# A nanobody against a DUF305 domain-containing protein

Target, a DUF305 domain-containing protein from Pseudomonadota: MSDVNYMRAMIPHHSIAVLTSIQAHIRDPRVRELADDSIEAQVREIAQMKRLIAELEQNPPPQLHPTCLHGCALNQLNGLRSGT

Starting nanobody (VHH): QVQLQESGGGLVQAGGSLRLSCAASGSISSLYVDGWYRQAPGKEREFVAGILDDGSTHYADSVKGRFTISRDNAKNTVYLQMNSLKPEDTAVYYCAVIDLGRLLQAKSSLSAYVYWGQGTQVTVSS

This is the structural model for those sequences.
């Protein structure tokens, strides 16, 4: 569960960084590219952490050290989006 | 394909309160964040408050303790309750939605997946 708790703590920090960084007024196009790349990386990490939390909660480990000895995807339930 | 409509702005005396609303129409992915931003005359637009899809919130230091962001998912509406208003809060307030799921699916500019409202004026007189 510490793996899940770590990721649950990290998701808000990444999301806040995206919200605050999107309004950065950057004039140098090289710096603008770096900022956009950083934002995209953080968004990718948010999505990855959400998937891993879902997998670990649906495939509870036989002990406190969740290793993928027999495939962590056996009972995976991906976070599916709905636009409704 | 998200449209945002702000309302609730106006003229108010210092120390007063206003509640801004941002009604959303259209569809977004299940991975998104909502935010309020503001732009005072002669200044750059700045972050005010944000709410994540899990309900957690974050605020700029200048508004902490005075402003509260909330979301009503049944009405697809985000609110900004502004209390203890000061003249320096005078600005056009914009709501924004960032569709993070669509950003991940397409490698295009970030601005293509940030949706902005038209803005609502808040004026705080001293």
């Amino acid at each position: 569960m510490s793996d899940v708790n770590y990721m649950r703590a990290m998701i808000p920090h990444h999301s806040i960084a995206v919200l605050t960084s999107i309004q950065a007024h950057i004039r140098d196009p090289r710096v603008r590219e770096l900022a956009d790349d950083s934002i995209e990386a953080q968004v990718r990490e948010i999505a990855q952490m959400k998937r891993l939390i879902a997998e670990l909660e649906q495939n509870p480990p036989p002990q406190l050290h969740p290793t993928c000895l027999h495939g962590c995807a056996l009972n995976q339930l991906n976070g599916l989006r709905s636009g409704t | 394909q998200v449209q945002l409509q702000e309302s609730g702005g106006g003229l108010v005396q210092a120390g007063g309160s206003l509640r801004l609303s941002c009604a959303a129409s259209g569809s977004i992915s299940s991975l998104y964040v909502d935010g309020w931003y503001r732009q005072a005359p002669g200044k750059e637009r700045e972050f005010v408050a944000g709410i994540l899809d899990d309900g957690s919130t974050h605020y700029a230091d200048s508004v902490k303790g005075r402003f509260t962001i909330s979301r009503d998912n049944a009405k697809n509406t985000v609110y900004l309750q502004m209390n203890s208003l000061k003249p320096e809060d005078t600005a056009v307030y914009y709501c924004a939605v960032i569709d993070l799921g669509r950003l991940l699916q397409a490698k295009s500019s970030l601005s293509a997946y940030v949706y902005w409202g038209q803005g609502t004026q808040v004026t705080v007189s001293s």

The site lay on the target's helices, where hydrophobic residues such as Ile16, Leu19, Ile22 and Val43 sat among polar ones such as Ser15, Gln23 and Lys50. The nanobody met it with all three CDR loops and part of its framework. Numbering runs sequentially along each chain, without an antibody scheme.

All structures and binding effects here were computed and would need experiments to confirm them. Each mutant was built on, and compared with, the working design, meaning the best nanobody so far.

## CDR2 and the target's Pro12–Leu19 stretch

The first mutant combined L52I and L110G. Leu52 in CDR2 had packed against the target's Pro12 and Ser15, and Leu110 in CDR3 against its Ile22 and Ile39. Predicted binding was about the same, and the starting design stayed. Ile52 kept both contacts, while Gly110 only grazed the target's Ile22 and Asp36, suggesting that the leucine's packing there was dispensable.

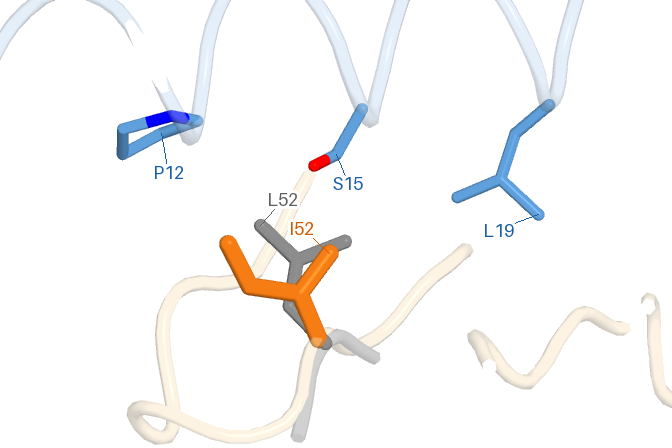
L52I near the target's Pro12, Ser15 and Leu19, with the old side chain gray, the new one orange and target residues blue. Here and below, any dashes link polar atoms that lie close in one sampled model; the text goes by what most predictions agree on, which may be fewer bonds.

Next came I28F and G50D. Ile28 in CDR1 had no stable contact, and Gly50 in CDR2 just brushed the target's Leu19. The pair was predicted to diminish binding and was dropped. No reliable pose emerged, so the cause was uncertain, although a carboxylate beside a leucine could be costly to bury.

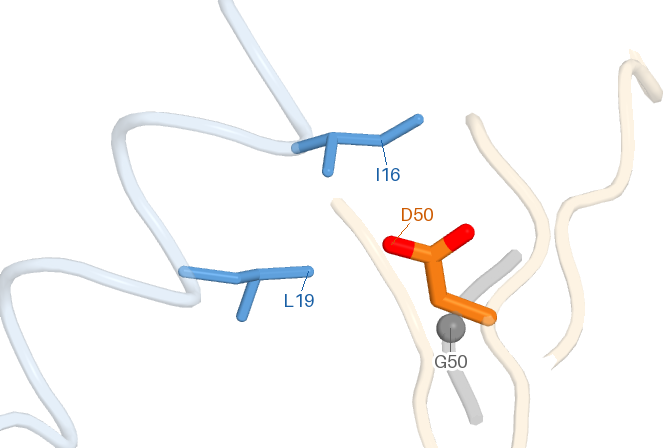
G50D near the target's Ile16 and Leu19.

S29A and L52N changed a CDR1 serine with no lasting contact and the leucine on the target's Pro12 and Ser15. The modelled interaction was essentially unchanged, and neither was kept. Ala29 also stayed clear, while Asn52 hydrogen-bonded to the target's Ser15, perhaps making up for the lost packing.

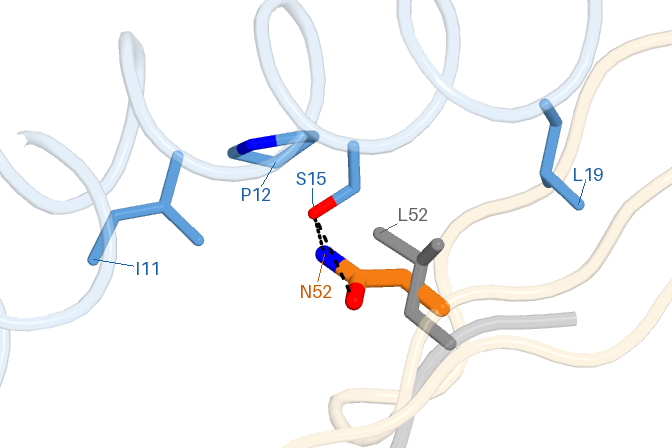
L52N among the target's Ile11, Pro12, Ser15 and Leu19.

G50D was then paired with L110V, replacing the glycine near the target's Leu19 and the leucine on its Ile22 and Ile39. This mutant was predicted to bind more weakly and was discarded. Its placement was too uncertain to read contacts. Since position 110 had tolerated even glycine, Asp50 seemed the likelier cause.

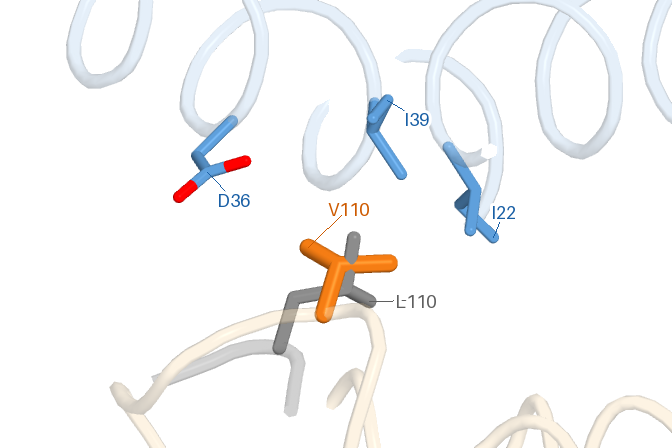
L110V near the target's Ile22, Asp36 and Ile39.

S29D and S56N altered two serines, one in CDR1 with no regular partner and one in CDR2 that skimmed the target's Pro12. Predicted binding hardly moved, so the working design stood. Asp29 found no partner and Asn56 still only skimmed that proline, as might be expected of peripheral positions.

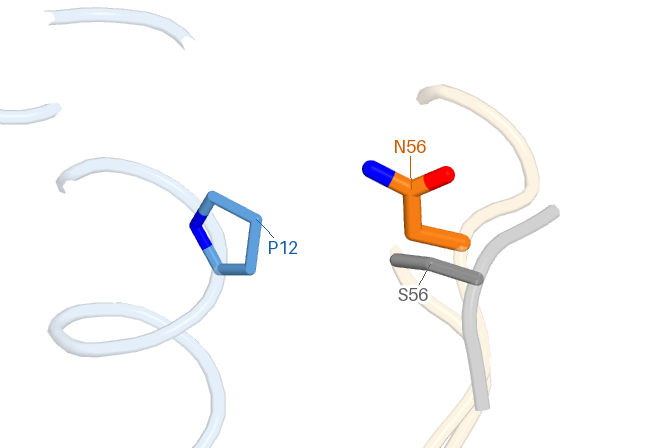
S56N beside the target's Pro12.

L52H and D53L changed neighbours in CDR2. Leu52 had rested on the target's Pro12 and Ser15, and Asp53 had formed a salt bridge with its Lys50. The modelled interaction got weaker, and the pair was set aside. There was no dependable pose to inspect. Losing the charge pair was a plausible reason, but the histidine could also have contributed.

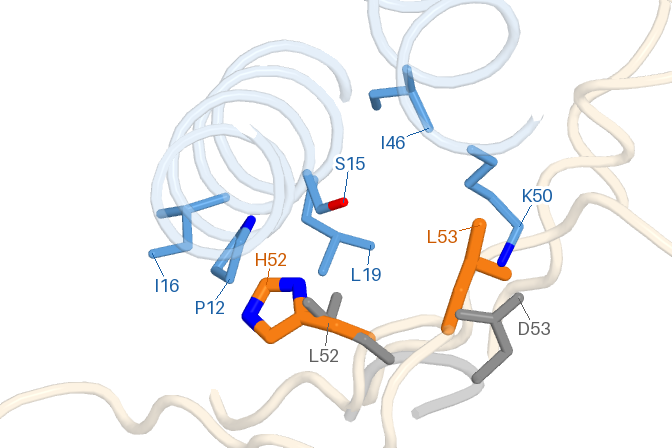
L52H and D53L with the target's Pro12, Ser15, Ile16, Leu19, Ile46 and Lys50.

## The loop edges and the target's Ile22

S30A in CDR1 and Q105N in CDR3 replaced two residues that had no persistent contact with the target. The mutant was level with the working design by the score and was not adopted. Neither new side chain engaged the target, which probably explained the indifference.

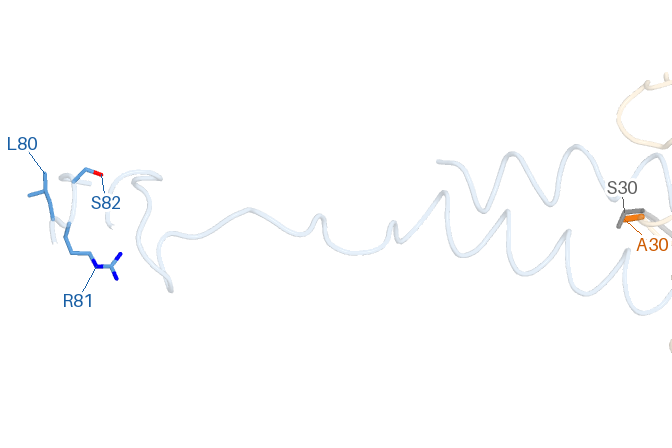
S30A with the target's Leu80, Arg81 and Ser82.

S27G came with V114P. Ser27 in CDR1 had no stable partner, whereas Val114 in CDR3 had packed on the target's Ile22. Predicted binding remained similar, and both were left behind. Gly27 stayed clear, and Pro114 kept the contact with Ile22, although the nanobody's Leu110 lost its own. Proline's nonpolar ring apparently stood in adequately for valine.

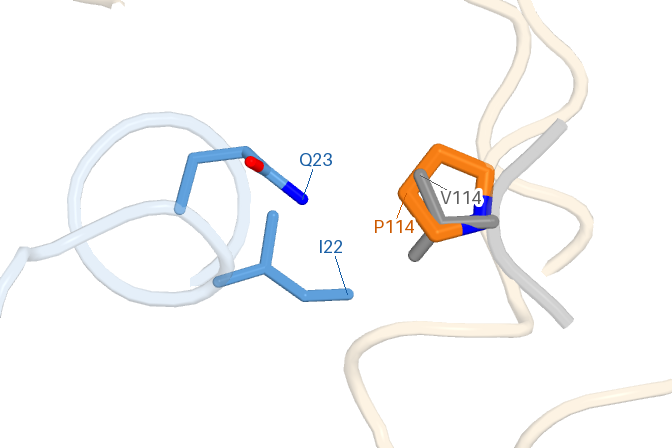
V114P beside the target's Ile22 and Gln23.

G35A and I98V followed. Gly35 in CDR1 had lightly touched the target's Leu19, and Ile98 in CDR3 had packed on its Leu19 and Ile22. The pair was predicted to have little effect on binding and was not retained. Ala35 still barely reached Leu19, and the shorter Val98 held only Ile22. The nanobody's Lys107 gained packing on the target's Glu40 while its Phe47 left the target's Thr20, so small changes may have cancelled.

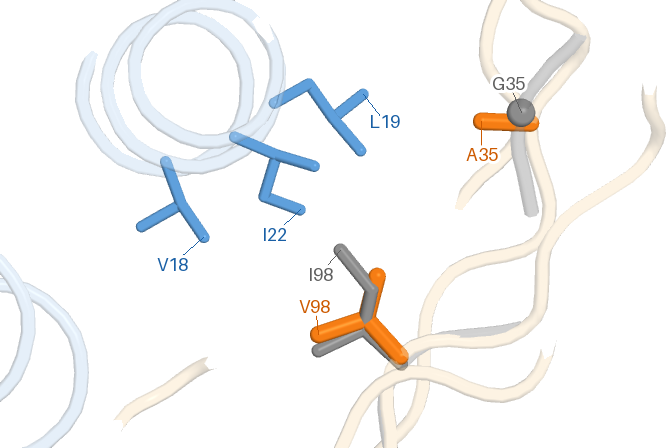
I98V and G35A near the target's Val18, Leu19 and Ile22.

## CDR3 and the target's Asp36–Lys50 stretch

L104I and L110I changed two CDR3 leucines, the first lying on the target's Val43 and Arg44, the second on its Ile22 and Ile39. The modelled interaction held steady, as did the working design. Ile104 kept both partners, and Ile110 traded Ile22 for the target's Asp36. Both patches seemed to accept either branching pattern.

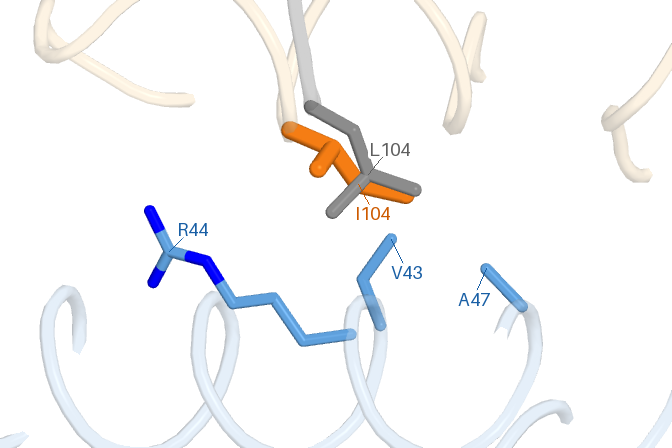
L104I near the target's Val43, Arg44 and Ala47.

G50D was combined with D53S, altering the glycine close to the target's Leu19 and the aspartate paired with its Lys50. Predicted binding was weaker, and the mutant was rejected. It could not be placed with confidence. All three Asp50 mutants had now behaved this way, pointing to that residue, though it was never tested alone and this one also lacked the salt-bridging Asp53.

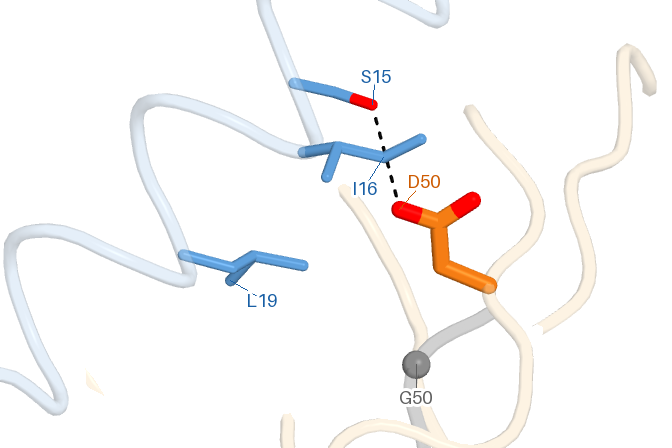
G50D near the target's Ser15, Ile16 and Leu19.

L104P and S109P put two prolines into CDR3. Leu104 had packed on the target's Val43 and Arg44, while Ser109 had no steady contact. The pair was predicted to boost binding, and this mutant became the working design. Pro104 made a backbone hydrogen bond to Arg44, and Pro109 had no stable partner. The nanobody's Ile98, Leu100 and Leu103 gained packing on the target's Val18, Ile46 and Arg44, respectively, while its Leu110 left the target's Ile22. Proline restricts the backbone, so the loop may have settled into a better-fitting shape, but neither mutation could be credited alone.

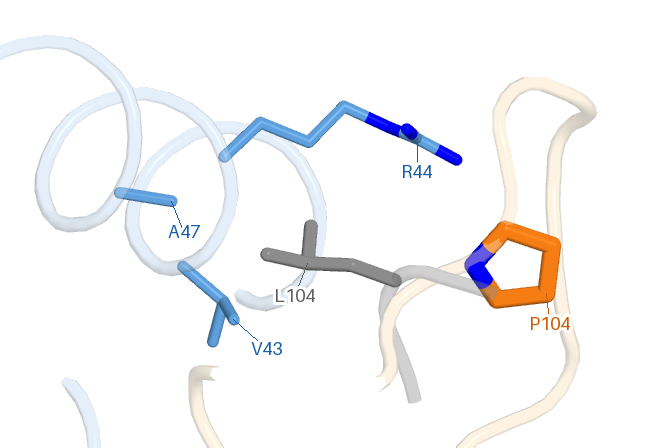
L104P near the target's Val43, Arg44 and Ala47.

## Nanobody positions 52 and 58 and the target's Ser15

L52W and H58F were tried next in CDR2. Leu52 had lain against the target's Pro12 and Ser15, and His58 against its Ile16. The mutant was predicted to bind far more tightly and became the working design, carrying both prolines along.

The pose shifted. Trp52 hydrogen-bonded to the target's Ser15 and packed on Ser15 and Ile46, while Phe58 covered its Pro12, Ser15, Ile16 and Leu19. The nanobody's Asp54 gained a salt bridge to the target's Lys50, and its Arg45 a hydrogen bond to the target's Gln23, although some packing was lost elsewhere. The two rings probably suited this largely nonpolar surface, with tryptophan also supplying a hydrogen-bond donor. Their individual shares remained unknown.

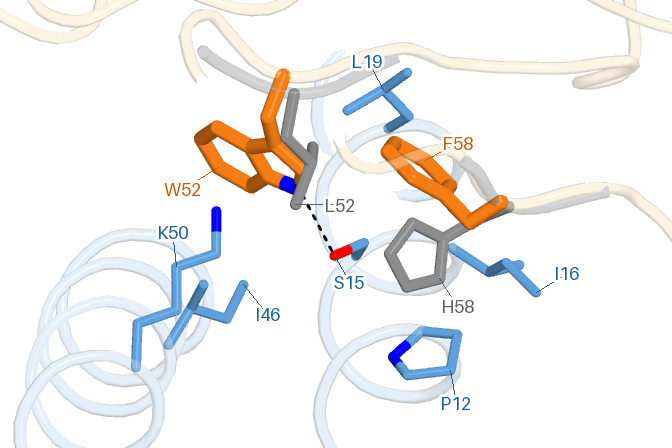
L52W and H58F, with the old binder laid onto the new pose, among the target's Pro12, Ser15, Ile16, Leu19, Ile46 and Lys50.

F58E was paired with S108G. Phe58 had covered the target's Pro12, Ser15, Ile16 and Leu19, and Ser108 in CDR3 had packed against and hydrogen-bonded to its Asp36. The modelled interaction got much weaker, and both were dropped. Glu58 touched the same residues, but Gly108 lost hold of the target. The nanobody's Tyr37 and Ile98 stopped packing on the target's Leu19, and its Arg45 lost the bond to Gln23. A charge against nonpolar side chains, the missing hydrogen bonds, or both could have been responsible.

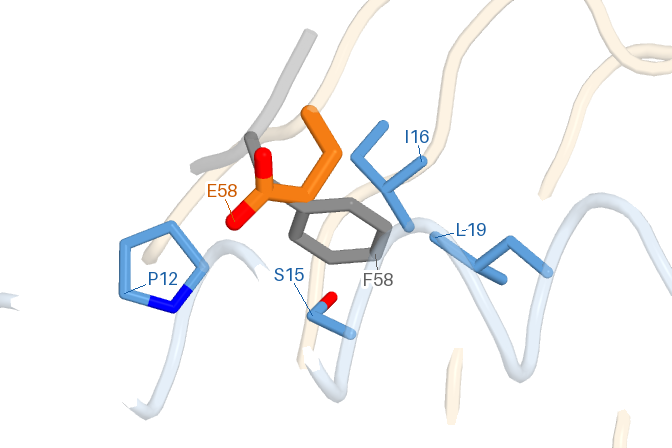
F58E against the target's Pro12, Ser15, Ile16 and Leu19.

W52L and F58D replaced the tryptophan on the target's Ser15 and Ile46 and the phenylalanine spanning its Pro12 to Leu19. Predicted binding was far weaker, so the working design stayed. In a shifted pose, Leu52 packed on the target's Pro12, Ser15 and Ile16 with no hydrogen bond, and Asp58 reached only Ile16. The nanobody's Asp54 salt bridge and Ser108 hydrogen bond also vanished. The rings may have supported a pose that favored those distant contacts.

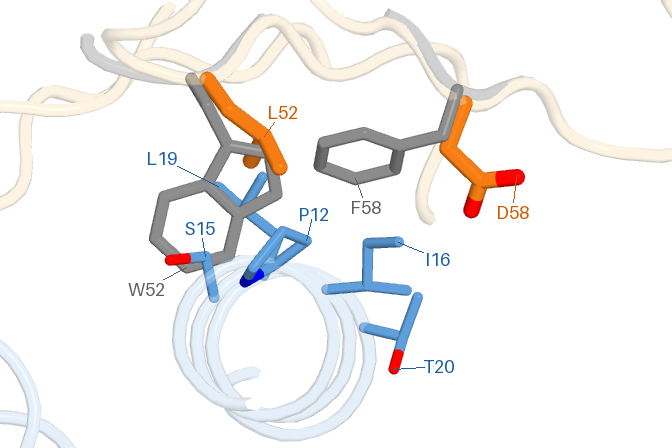
W52L and F58D, with the old binder laid onto the new pose, near the target's Pro12, Ser15, Ile16, Leu19 and Thr20.

D34L was combined with W52Y. Asp34 in CDR1 had only brushed the target's Leu19, while Trp52 had bonded to its Ser15 and packed on Ser15 and Ile46. This mutant was greatly inferior by the score and was not kept. Leu34 made no stable contact, and Tyr52 preserved the tryptophan's contacts while adding the target's Lys50. The nanobody's Phe58, Ile98 and Leu103 lost the target's Ile16, Ile22 and Val43, respectively, although its Pro104 gained Val43. The local contacts did not explain so large a drop, and either mutation might have disturbed the wider fit.

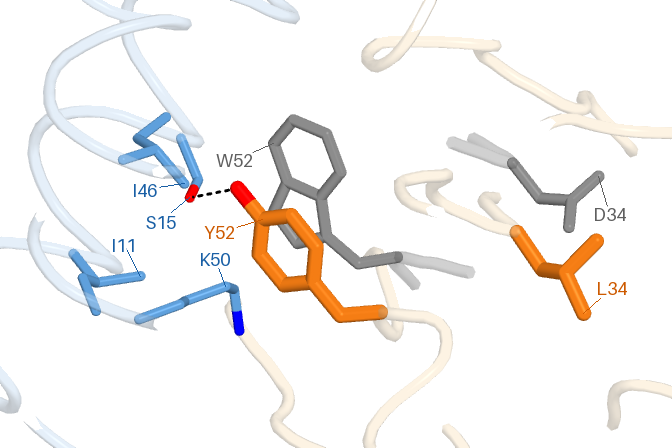
W52Y and D34L with the target's Ile11, Ser15, Ile46 and Lys50.

## The whole interface

The best design carried L52W, H58F, L104P and S109P. It had a confidently modelled interface and was predicted to bind far more tightly than the starting nanobody.

Its sequence: QVQLQESGGGLVQAGGSLRLSCAASGSISSLYVDGWYRQAPGKEREFVAGIWDDGSTFYADSVKGRFTISRDNAKNTVYLQMNSLKPEDTAVYYCAVIDLGRLPQAKSPLSAYVYWGQGTQVTVSS

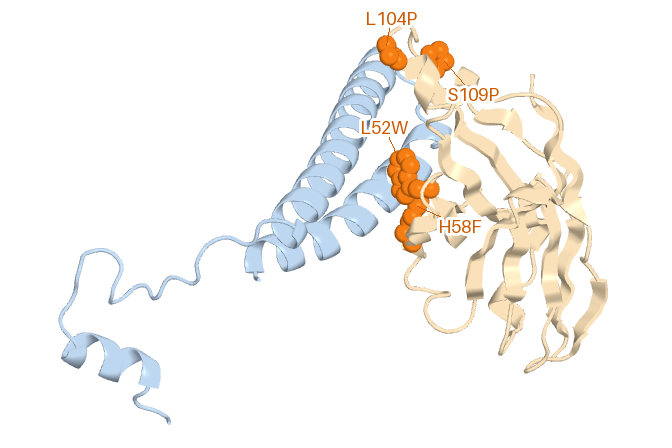
The whole final complex, with the target pale blue, the binder pale orange and side chains that differ from the start as orange spheres.

The predictions favored broad nonpolar cover of the target's Pro12, Ile16, Leu19 and Ile46, provided by the nanobody's Phe58 together with Trp52, which also bonded to the target's Ser15. The nanobody's Val33, Tyr37, Phe47 and Ile98 surrounded the target's Leu19. In CDR3, prolines at 104 and 109 were favored as a pair, with aliphatic side chains meeting the target's Ile22, Ile39 and Val43, though their exact shape seemed to matter little. Polar partners completed the modelled fit: the nanobody's Asp54 and Ser56 for the target's Lys50, Arg45 for its Gln23, and Ser108 for its Asp36.

The predictions argued against aspartate at nanobody position 50, acidic residues at 58, and giving up Trp52 or the acidic side chain facing the target's Lys50, with the caveat that every such mutation came paired with another. What this target appeared to want was aromatic packing on its nonpolar helical surface, with charges placed where they had a partner.